Biochemist: Which surface of the target does this nanobody cover? The target is UPF0102 protein Msil_0293 from Methylocella silvestris.

Target sequence: MRDADDRRAALWQGRMAERAAILALRLKRYAILERGYRIHGGEIDIIARRGDTIAFVEVKARPTMDGALQSITPQKRRRICRAARVWLASHPYAAAMTLRGDAVFVAPWRWPHHVAAAVELDFG

Starting nanobody: QLQLVESGGGLVQAGGSLRLSCTASGSTWFMGWFRQGPGKEREFVAVILGQGGTDYYVDSVKGRFTISRDNAKNTLYLQMNSLKSEDTAVYYCAATSVRSASYKYWGKGTRVTVSS

Folding the sequences together gives this model.
Amino acid sequence: MRDADDRRAALWQGRMAERAAILALRLKRYAILERGYRIHGGEIDIIARRGDTIAFVEVKARPTMDGALQSITPQKRRRICRAARVWLASHPYAAAMTLRGDAVFVAPWRWPHHVAAAVELDFG
Amino acid sequence: QLQLVESGGGLVQAGGSLRLSCTASGSTWFMGWFRQGPGKEREFVAVILGQGGTDYYVDSVKGRFTISRDNAKNTLYLQMNSLKSEDTAVYYCAATSVRSASYKYWGKGTRVTVSS
């Protein structure tokens, strides 16, 4: 069960999950600043802006929307935070804005589920 | 949790200088200055990131204001030179703690009045 779900989620994410998440964010009036942002030891799937808010977004592909949404693991959170710090160092205007770590859950044939503040930002 | 204490405001003649200070009660990642002039919205002035990394200024103060920090004292400074009447405002220190970067803490503000 878990292995089949993992394979389906990976396939979904490799083809459509990021695009679905971007569409959902754009419909909420977010501007997309980065896609697939990577640095040594960290990555963020989407960096987006709406008004005075910068969202560092993790996209999580799922086979279905049934059941409880999984938390972002501590390891993944550390990688997101590491990447966010590096991005902010090269975009210092954004440090004056509200910073938020988000998740978007994506499943086939279901509307993406955007969870604001799903990721605690810890830059220590 | 994070406490910010500002000082250094006052009355100064146009063309003069002031130095603002802000002491934080703990480790910060973001530290910066905002200001609110009479009848205006609060606006960004300057920021310094990390332990003295990148700084950034709003265009209207570039070349006149210098932001710096003393990491040993957890103190942020704003050196304001060539002051103009439009710099009259309440200046607020703002910071984020390294452990909760999503939340911005604010000082109570220090008033700067620039007379012509």
């Amino acid at each position: 069960m878990r292995d089949a779900d993992d394979r389906r989620a990976a396939l979904w994410q490799g083809r459509m999950a990021e695009r679905a998440a971007i569409l959902a964010l754009r419909l909420k009036r977010y501007a997309i600043l980065e896609r697939g942002y990577r640095i040594h030891g960290g990555e963020i799937d989407i960096i987006a802006r709406r008004g005075d808010t910068i969202a560092f977004v993790e996209v999580k592909a799922r086979p279905t929307m049934d059941g409880a949404l999984q938390s972002i693991t501590p390891q993944k959170r550390r990688r997101i935070c590491r990447a966010a710090r590096v991005w902010l160092a090269s975009h210092p205007y954004a440090a004056a804005m509200t910073l938020r770590g988000d998740a978007v859950f994506v499943a086939p044939w279901r509307w993406p589920h955007h969870v604001a503040a799903a990721v605690e930002l810890d830059f220590g | 949790q994070l406490q910010l204490v500002e000082s250094g405001g006052g009355l100064v003649q146009a063309g003069g200088s002031l130095r603002l200070s802000c002491t934080a009660s703990g480790s910060t990642w973001f530290m910066g200055w905002f200001r609110q002039g009479p009848g205006k919205e609060r606006e960004f002035v300057a920021v310094i990131l990390g332990q003295g990394g990148t700084d950034y200024y709003v265009d209207s103060v570039k070349g006149r204001f210098t932001i710096s920090r003393d990491n040993a004292k957890n103190t942020l400074y704003l050196q304001m030179n060539s002051l103009k009447s439009e710099d009259t405002a309440v200046y607020y220190c703002a910071a984020t703690s390294v452990r909760s970067a999503s939340y911005k803490y604010w000082g109570k503000g220090t008033r700067v009045t620039v007379s012509s």

Structural biologist: It covers a largely nonpolar helical patch, an adjoining strand and the C-terminal tail. Every structure and binding outcome here is predicted rather than measured. Numbering is sequential along each chain, without an antibody scheme, and each variant is compared with its parent sequence, the best design so far.

Biochemist: Take F30M, R99W and S102M. Binder F30 rests on target A95 and A96, R99 grazes the target's tail, and S102 hydrogen-bonds to the backbone of target L99. Does this variant weaken or strengthen the predicted association?

Structural biologist: It weakens it greatly in the prediction, leaving no reliable pose. Methionine cannot replace the serine hydroxyl, which may matter, but the three effects are inseparable.

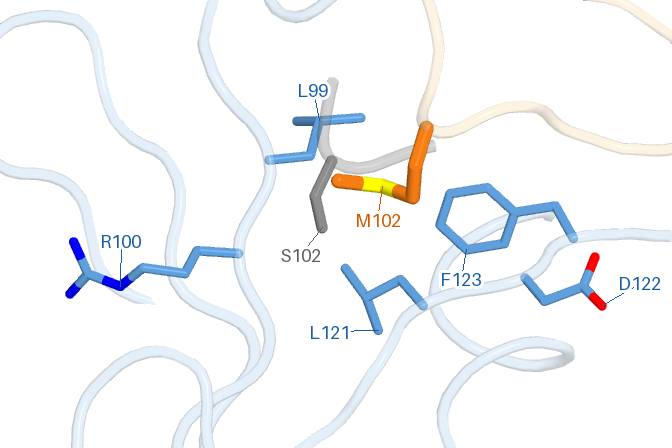
S102M near target L99, R100 and L121, with the old side chain gray, the new one orange and target residues blue. Only one of the repeated predictions is pictured each time, with dashes for its possible hydrogen bonds; the text counts only contacts that most of the models share.

Biochemist: Is weaker binding expected with A101F, S102H and K104Y?

Structural biologist: Besides the S102 bond, binder A101 pairs backbones with target L121 and touches F123, while binder K104 contacts target A96 and the M97 backbone. Yes, much weaker binding is predicted. No convincing complex forms, perhaps because three rings crowd this closely fitted loop.

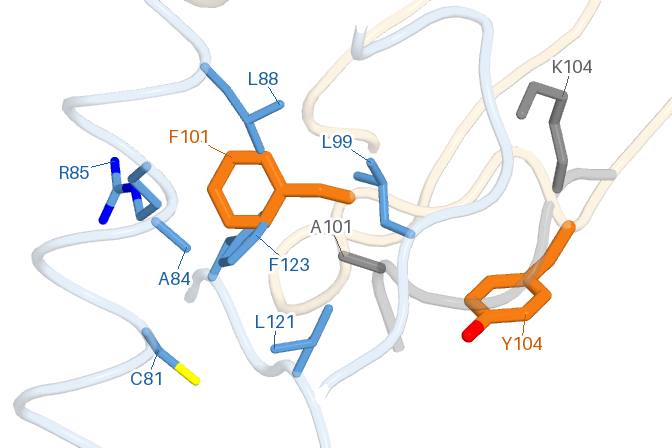
A101F and K104Y overlaid on the parent's pose, with target L88, L99, L121 and F123.

Biochemist: Binder S100 only brushes target L121. Could S100N boost the computed affinity?

Structural biologist: Yes, it is predicted to, and S100N joins the parent sequence. Asparagine brushes the same leucine just as lightly, so the contacts don't explain the gain.

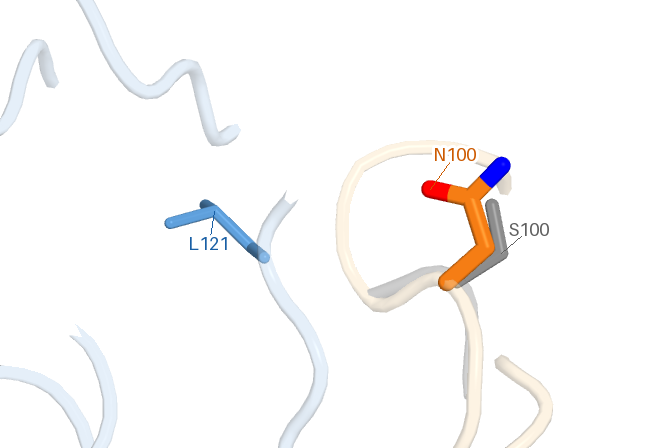
S100N beside target L121.

Biochemist: Compare the W29F, F30N, L49V variant with the parent sequence: which is expected to bind more tightly?

Structural biologist: Binder W29 lies against target L88, A95, L99 and F123, F30 covers target A95 and A96, and L49 meets target P92 and A95. The parent is predicted to bind far more tightly. The variant has no dependable pose; smaller or more polar side chains plausibly cover this hydrophobic surface poorly.

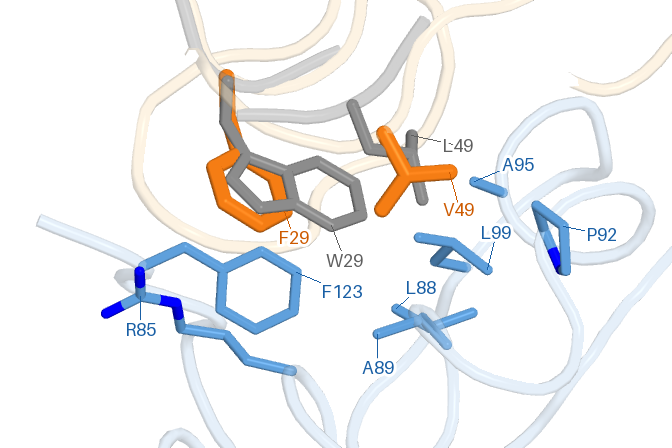
W29F and L49V overlaid on the parent's pose, near target L88, P92, A95 and F123.

Biochemist: Do W29L, Y56F and S102T weaken or strengthen the modelled association?

Structural biologist: Binder W29 spans the target's helix and tail, Y56 leans on target P92 and Y93, and S102 bonds to target L99. The mutations sharply weaken predicted binding, and the placement becomes uncertain. They look conservative, but they shrink a broad side chain, remove a hydroxyl and add a branch, any of which might spoil the fit.

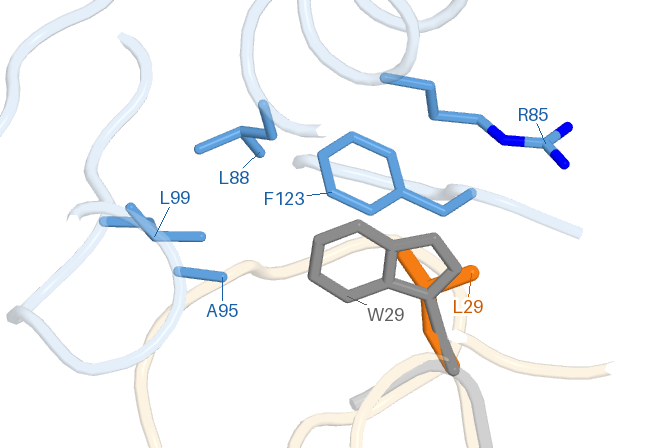
W29L overlaid on the parent's pose, near target L88, A95, L99 and F123.

Biochemist: Next come V47F, N100L and K104Y. Binder V47 and N100 skim target P92 and L121, respectively, and K104 bonds to the backbone of target A95 and M97. Would weaker binding be expected?

Structural biologist: Yes, far weaker binding is predicted, with no trustworthy pose. Tyrosine may fail to reproduce lysine's hydrogen bonds, although the other mutations could contribute.

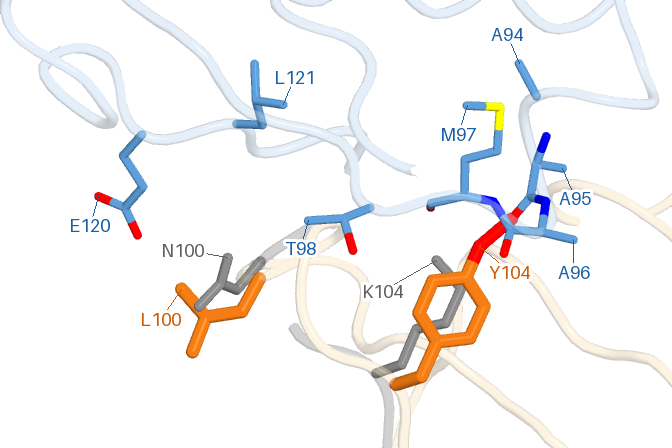
K104Y and N100L with target A95, A96, M97 and L121.

Biochemist: Binder A101 pairs with the backbone of target L121 and touches target F123. Could A101I boost predicted affinity?

Structural biologist: Yes, better binding is expected, and A101I is carried forward. Isoleucine keeps the backbone bond and packs against both L121 and F123 of the target, probably burying more hydrophobic surface than alanine can.

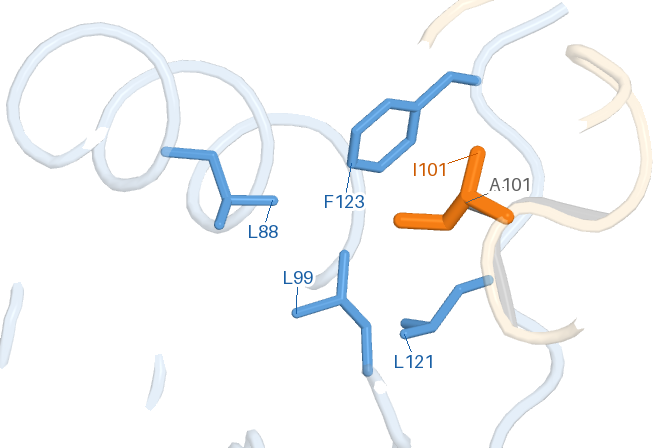
A101I among target L88, L99, L121 and F123.

Biochemist: Which is predicted to bind more tightly, the new parent sequence or its L49V, Y56N, I101M variant?

Structural biologist: Binder L49 and Y56 share target P92, while I101 holds the target's tail. The parent is predicted to win by a wide margin. The variant cannot be placed reliably, possibly because it disturbs the helix and tail contacts together.

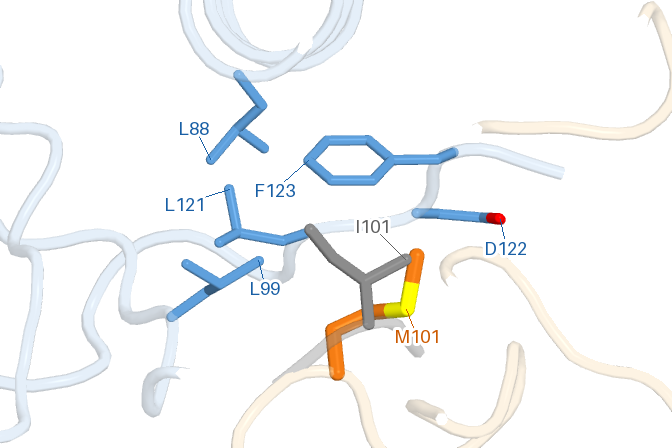
I101M near target L88, L99, L121 and F123.

Biochemist: Consider F30M, T54V and Y103K. Binder F30 covers target A95 and A96, T54 touches target P92, and Y103 has no consistent partner. Is the computed association weakened or strengthened?

Structural biologist: Strengthened, by prediction, so all three enter the parent sequence. Binder M30 touches target A95, and V54 sits on target P92. Binder L49 loses target P92, while K104 gains a bond to the backbone of target A96, giving up its packing there and its bond to target A95. Valine may suit the nonpolar proline ring better than threonine, but no single mutation can take the credit.

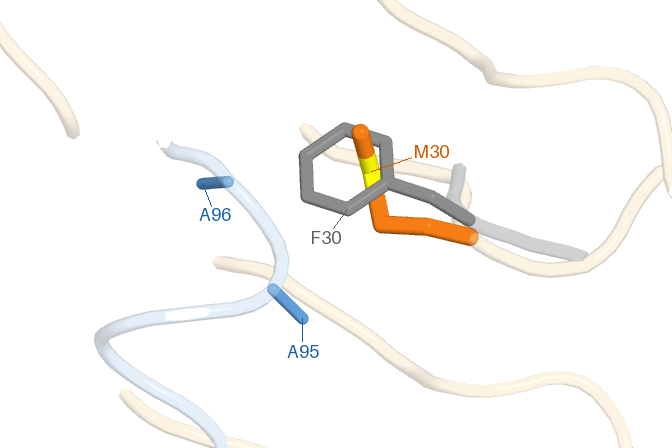
F30M beside target A95 and A96.

Biochemist: Is weaker binding expected from V47T, Y56F and I101M?

Structural biologist: Binder V47 now contacts target A96, Y56 meets target P92 and Y93, and I101 nestles against target L99, L121 and F123. Yes, a large loss is predicted, without a credible pose. Added polarity, a missing hydroxyl or a more flexible side chain could each be responsible.

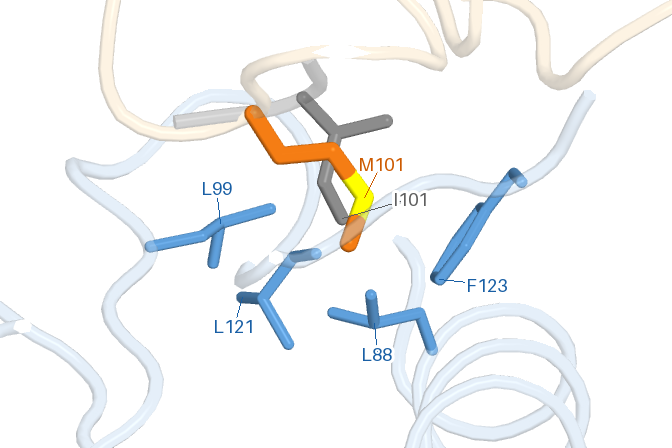
I101M overlaid on the parent's pose, near target L99, L121 and F123.

Biochemist: Binder R99 now forms a salt bridge with target D122. Could R99G boost the modelled affinity?

Structural biologist: No, predicted binding stays about level, and the parent sequence is kept. Glycine only grazes target E120, L121 and D122. The salt bridge apparently contributes little, perhaps because water competes for both charges.

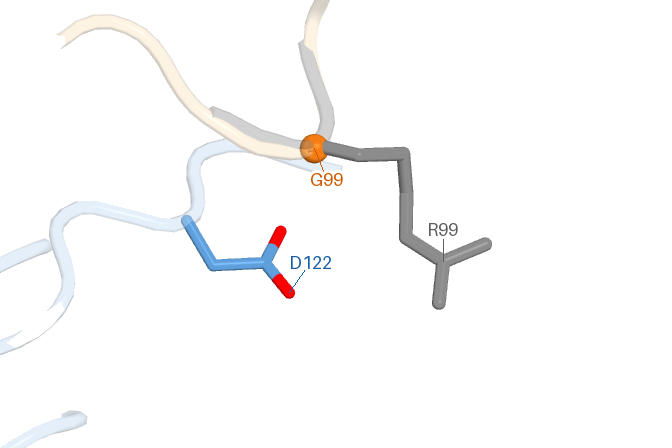
R99G beside target D122.

Biochemist: R99N replaces that same bridging arginine. Which is expected to bind more tightly, variant or parent?

Structural biologist: Neither; their predicted binding looks equivalent, so arginine stays. Asparagine makes only glancing contact with the target's tail, again suggesting that the charge is dispensable.

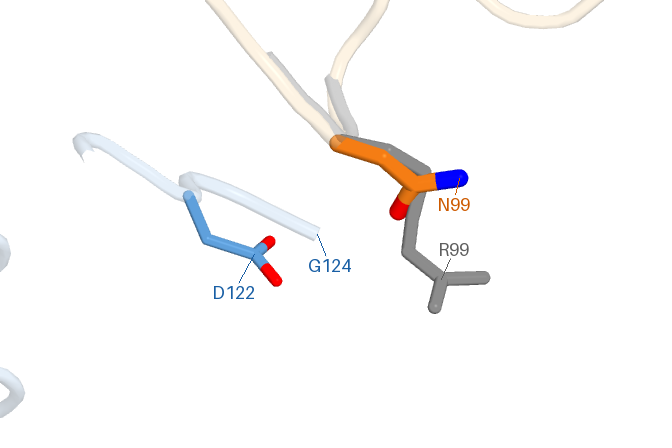
R99N beside target D122 and G124.

Biochemist: Do W29I, R99S and K104Y weaken or strengthen the predicted association?

Structural biologist: Binder W29 covers the hydrophobic patch around target L88, R99 pairs with target D122, and K104 bonds to the backbone of target A96. Computed binding weakens drastically, and no clear pose emerges. Since other small residues can replace the arginine, suspicion falls on losing the tryptophan, the lysine or both.

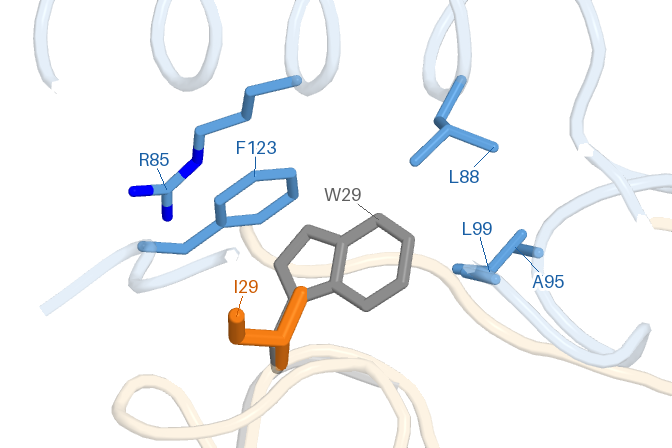
W29I overlaid on the parent's pose, near target L88, A95, L99 and F123.

Biochemist: What about V54Y, Y56F and S102F? Binder V54 and Y56 both touch target P92, and S102 bonds to target L99. Would weaker binding be expected?

Structural biologist: Yes, much weaker binding is predicted, and the complex is poorly defined. Phenylalanine cannot supply serine's side-chain hydrogen bond, and the added rings may not fit, though neither explanation is isolated.

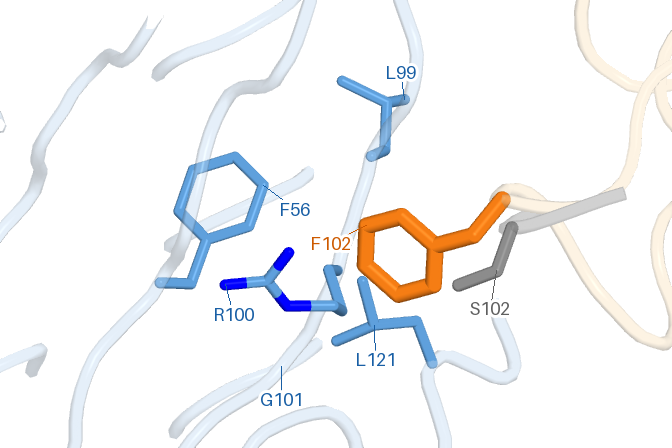
S102F overlaid on the parent's pose, near target L99, R100 and L121.

Biochemist: Could L49F, V54L and T96I boost the computed affinity? Binder L49 touches target A95, V54 touches target P92, and T96 makes no lasting contact.

Structural biologist: No, they are predicted to reduce it severely, with no settled pose. Larger side chains might hold the binder off the helix, or T96I might reshape the binder loop that follows it.

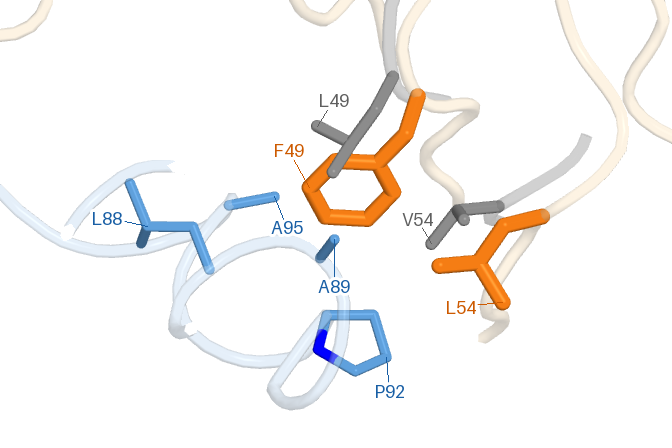
L49F and V54L with target L88, A89, P92 and A95.

Biochemist: L49G removes the side chain resting on target A95. Which is predicted to bind more tightly, this variant or the parent sequence?

Structural biologist: The prediction favors the parent, and it is retained. Glycine scarcely reaches target A95. Binder V47 picks up that contact, but binder F34 loses target A96. The leucine probably supplies packing that its neighbors cannot fully replace.

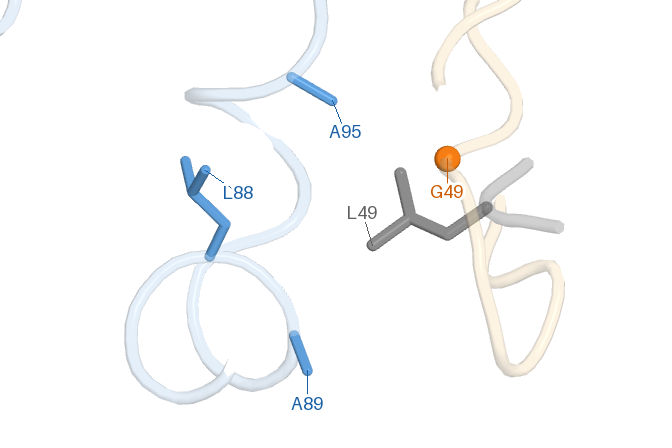
L49G near target L88, A89 and A95.

Biochemist: Which design ranks best overall?

Structural biologist: The one carrying F30M, T54V, S100N, A101I and Y103K. Its predicted binding is far better than the starting nanobody's, and its interface is modelled with confidence.

Its sequence: QLQLVESGGGLVQAGGSLRLSCTASGSTWMMGWFRQGPGKEREFVAVILGQGGVDYYVDSVKGRFTISRDNAKNTLYLQMNSLKSEDTAVYYCAATSVRNISKKYWGKGTRVTVSS

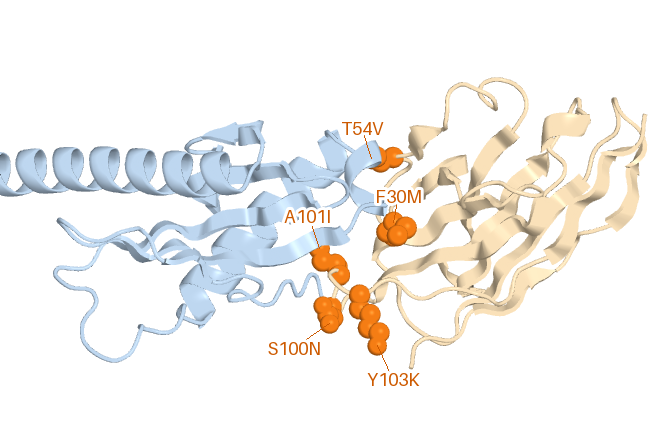
The final complex, with the target pale blue, the binder pale orange and side chains that differ from the start as orange spheres.

Biochemist: What does this target want from a binder?

Structural biologist: The predictions favor closely fitted nonpolar side chains over the helical patch. Binder M30 and L49 cover target A95; binder F34, F44 and V47 surround target A96; and binder V54 and Y56 meet target P92. The broad ring of binder W29 connects this patch to target L99 and F123.

Along the tail, they favor backbone pairing through binder V98 and I101, with isoleucine preferred over alanine for the hydrophobic surface beside it. Binder S102 and K104 add hydrogen bonds to the target backbone, suggesting a small hydroxyl-bearing residue at the first position and a long, flexible donor at the second. Asparagine is favored over serine at binder position 100 for unclear reasons, while position 99 can do without its salt bridge.

They disfavor stripping away the side chain of binder L49. Every variant replacing binder W29, Y56, S102 or K104 also fares far worse, but always with other mutations present, so keeping those residues is a sensible precaution rather than an individually established requirement.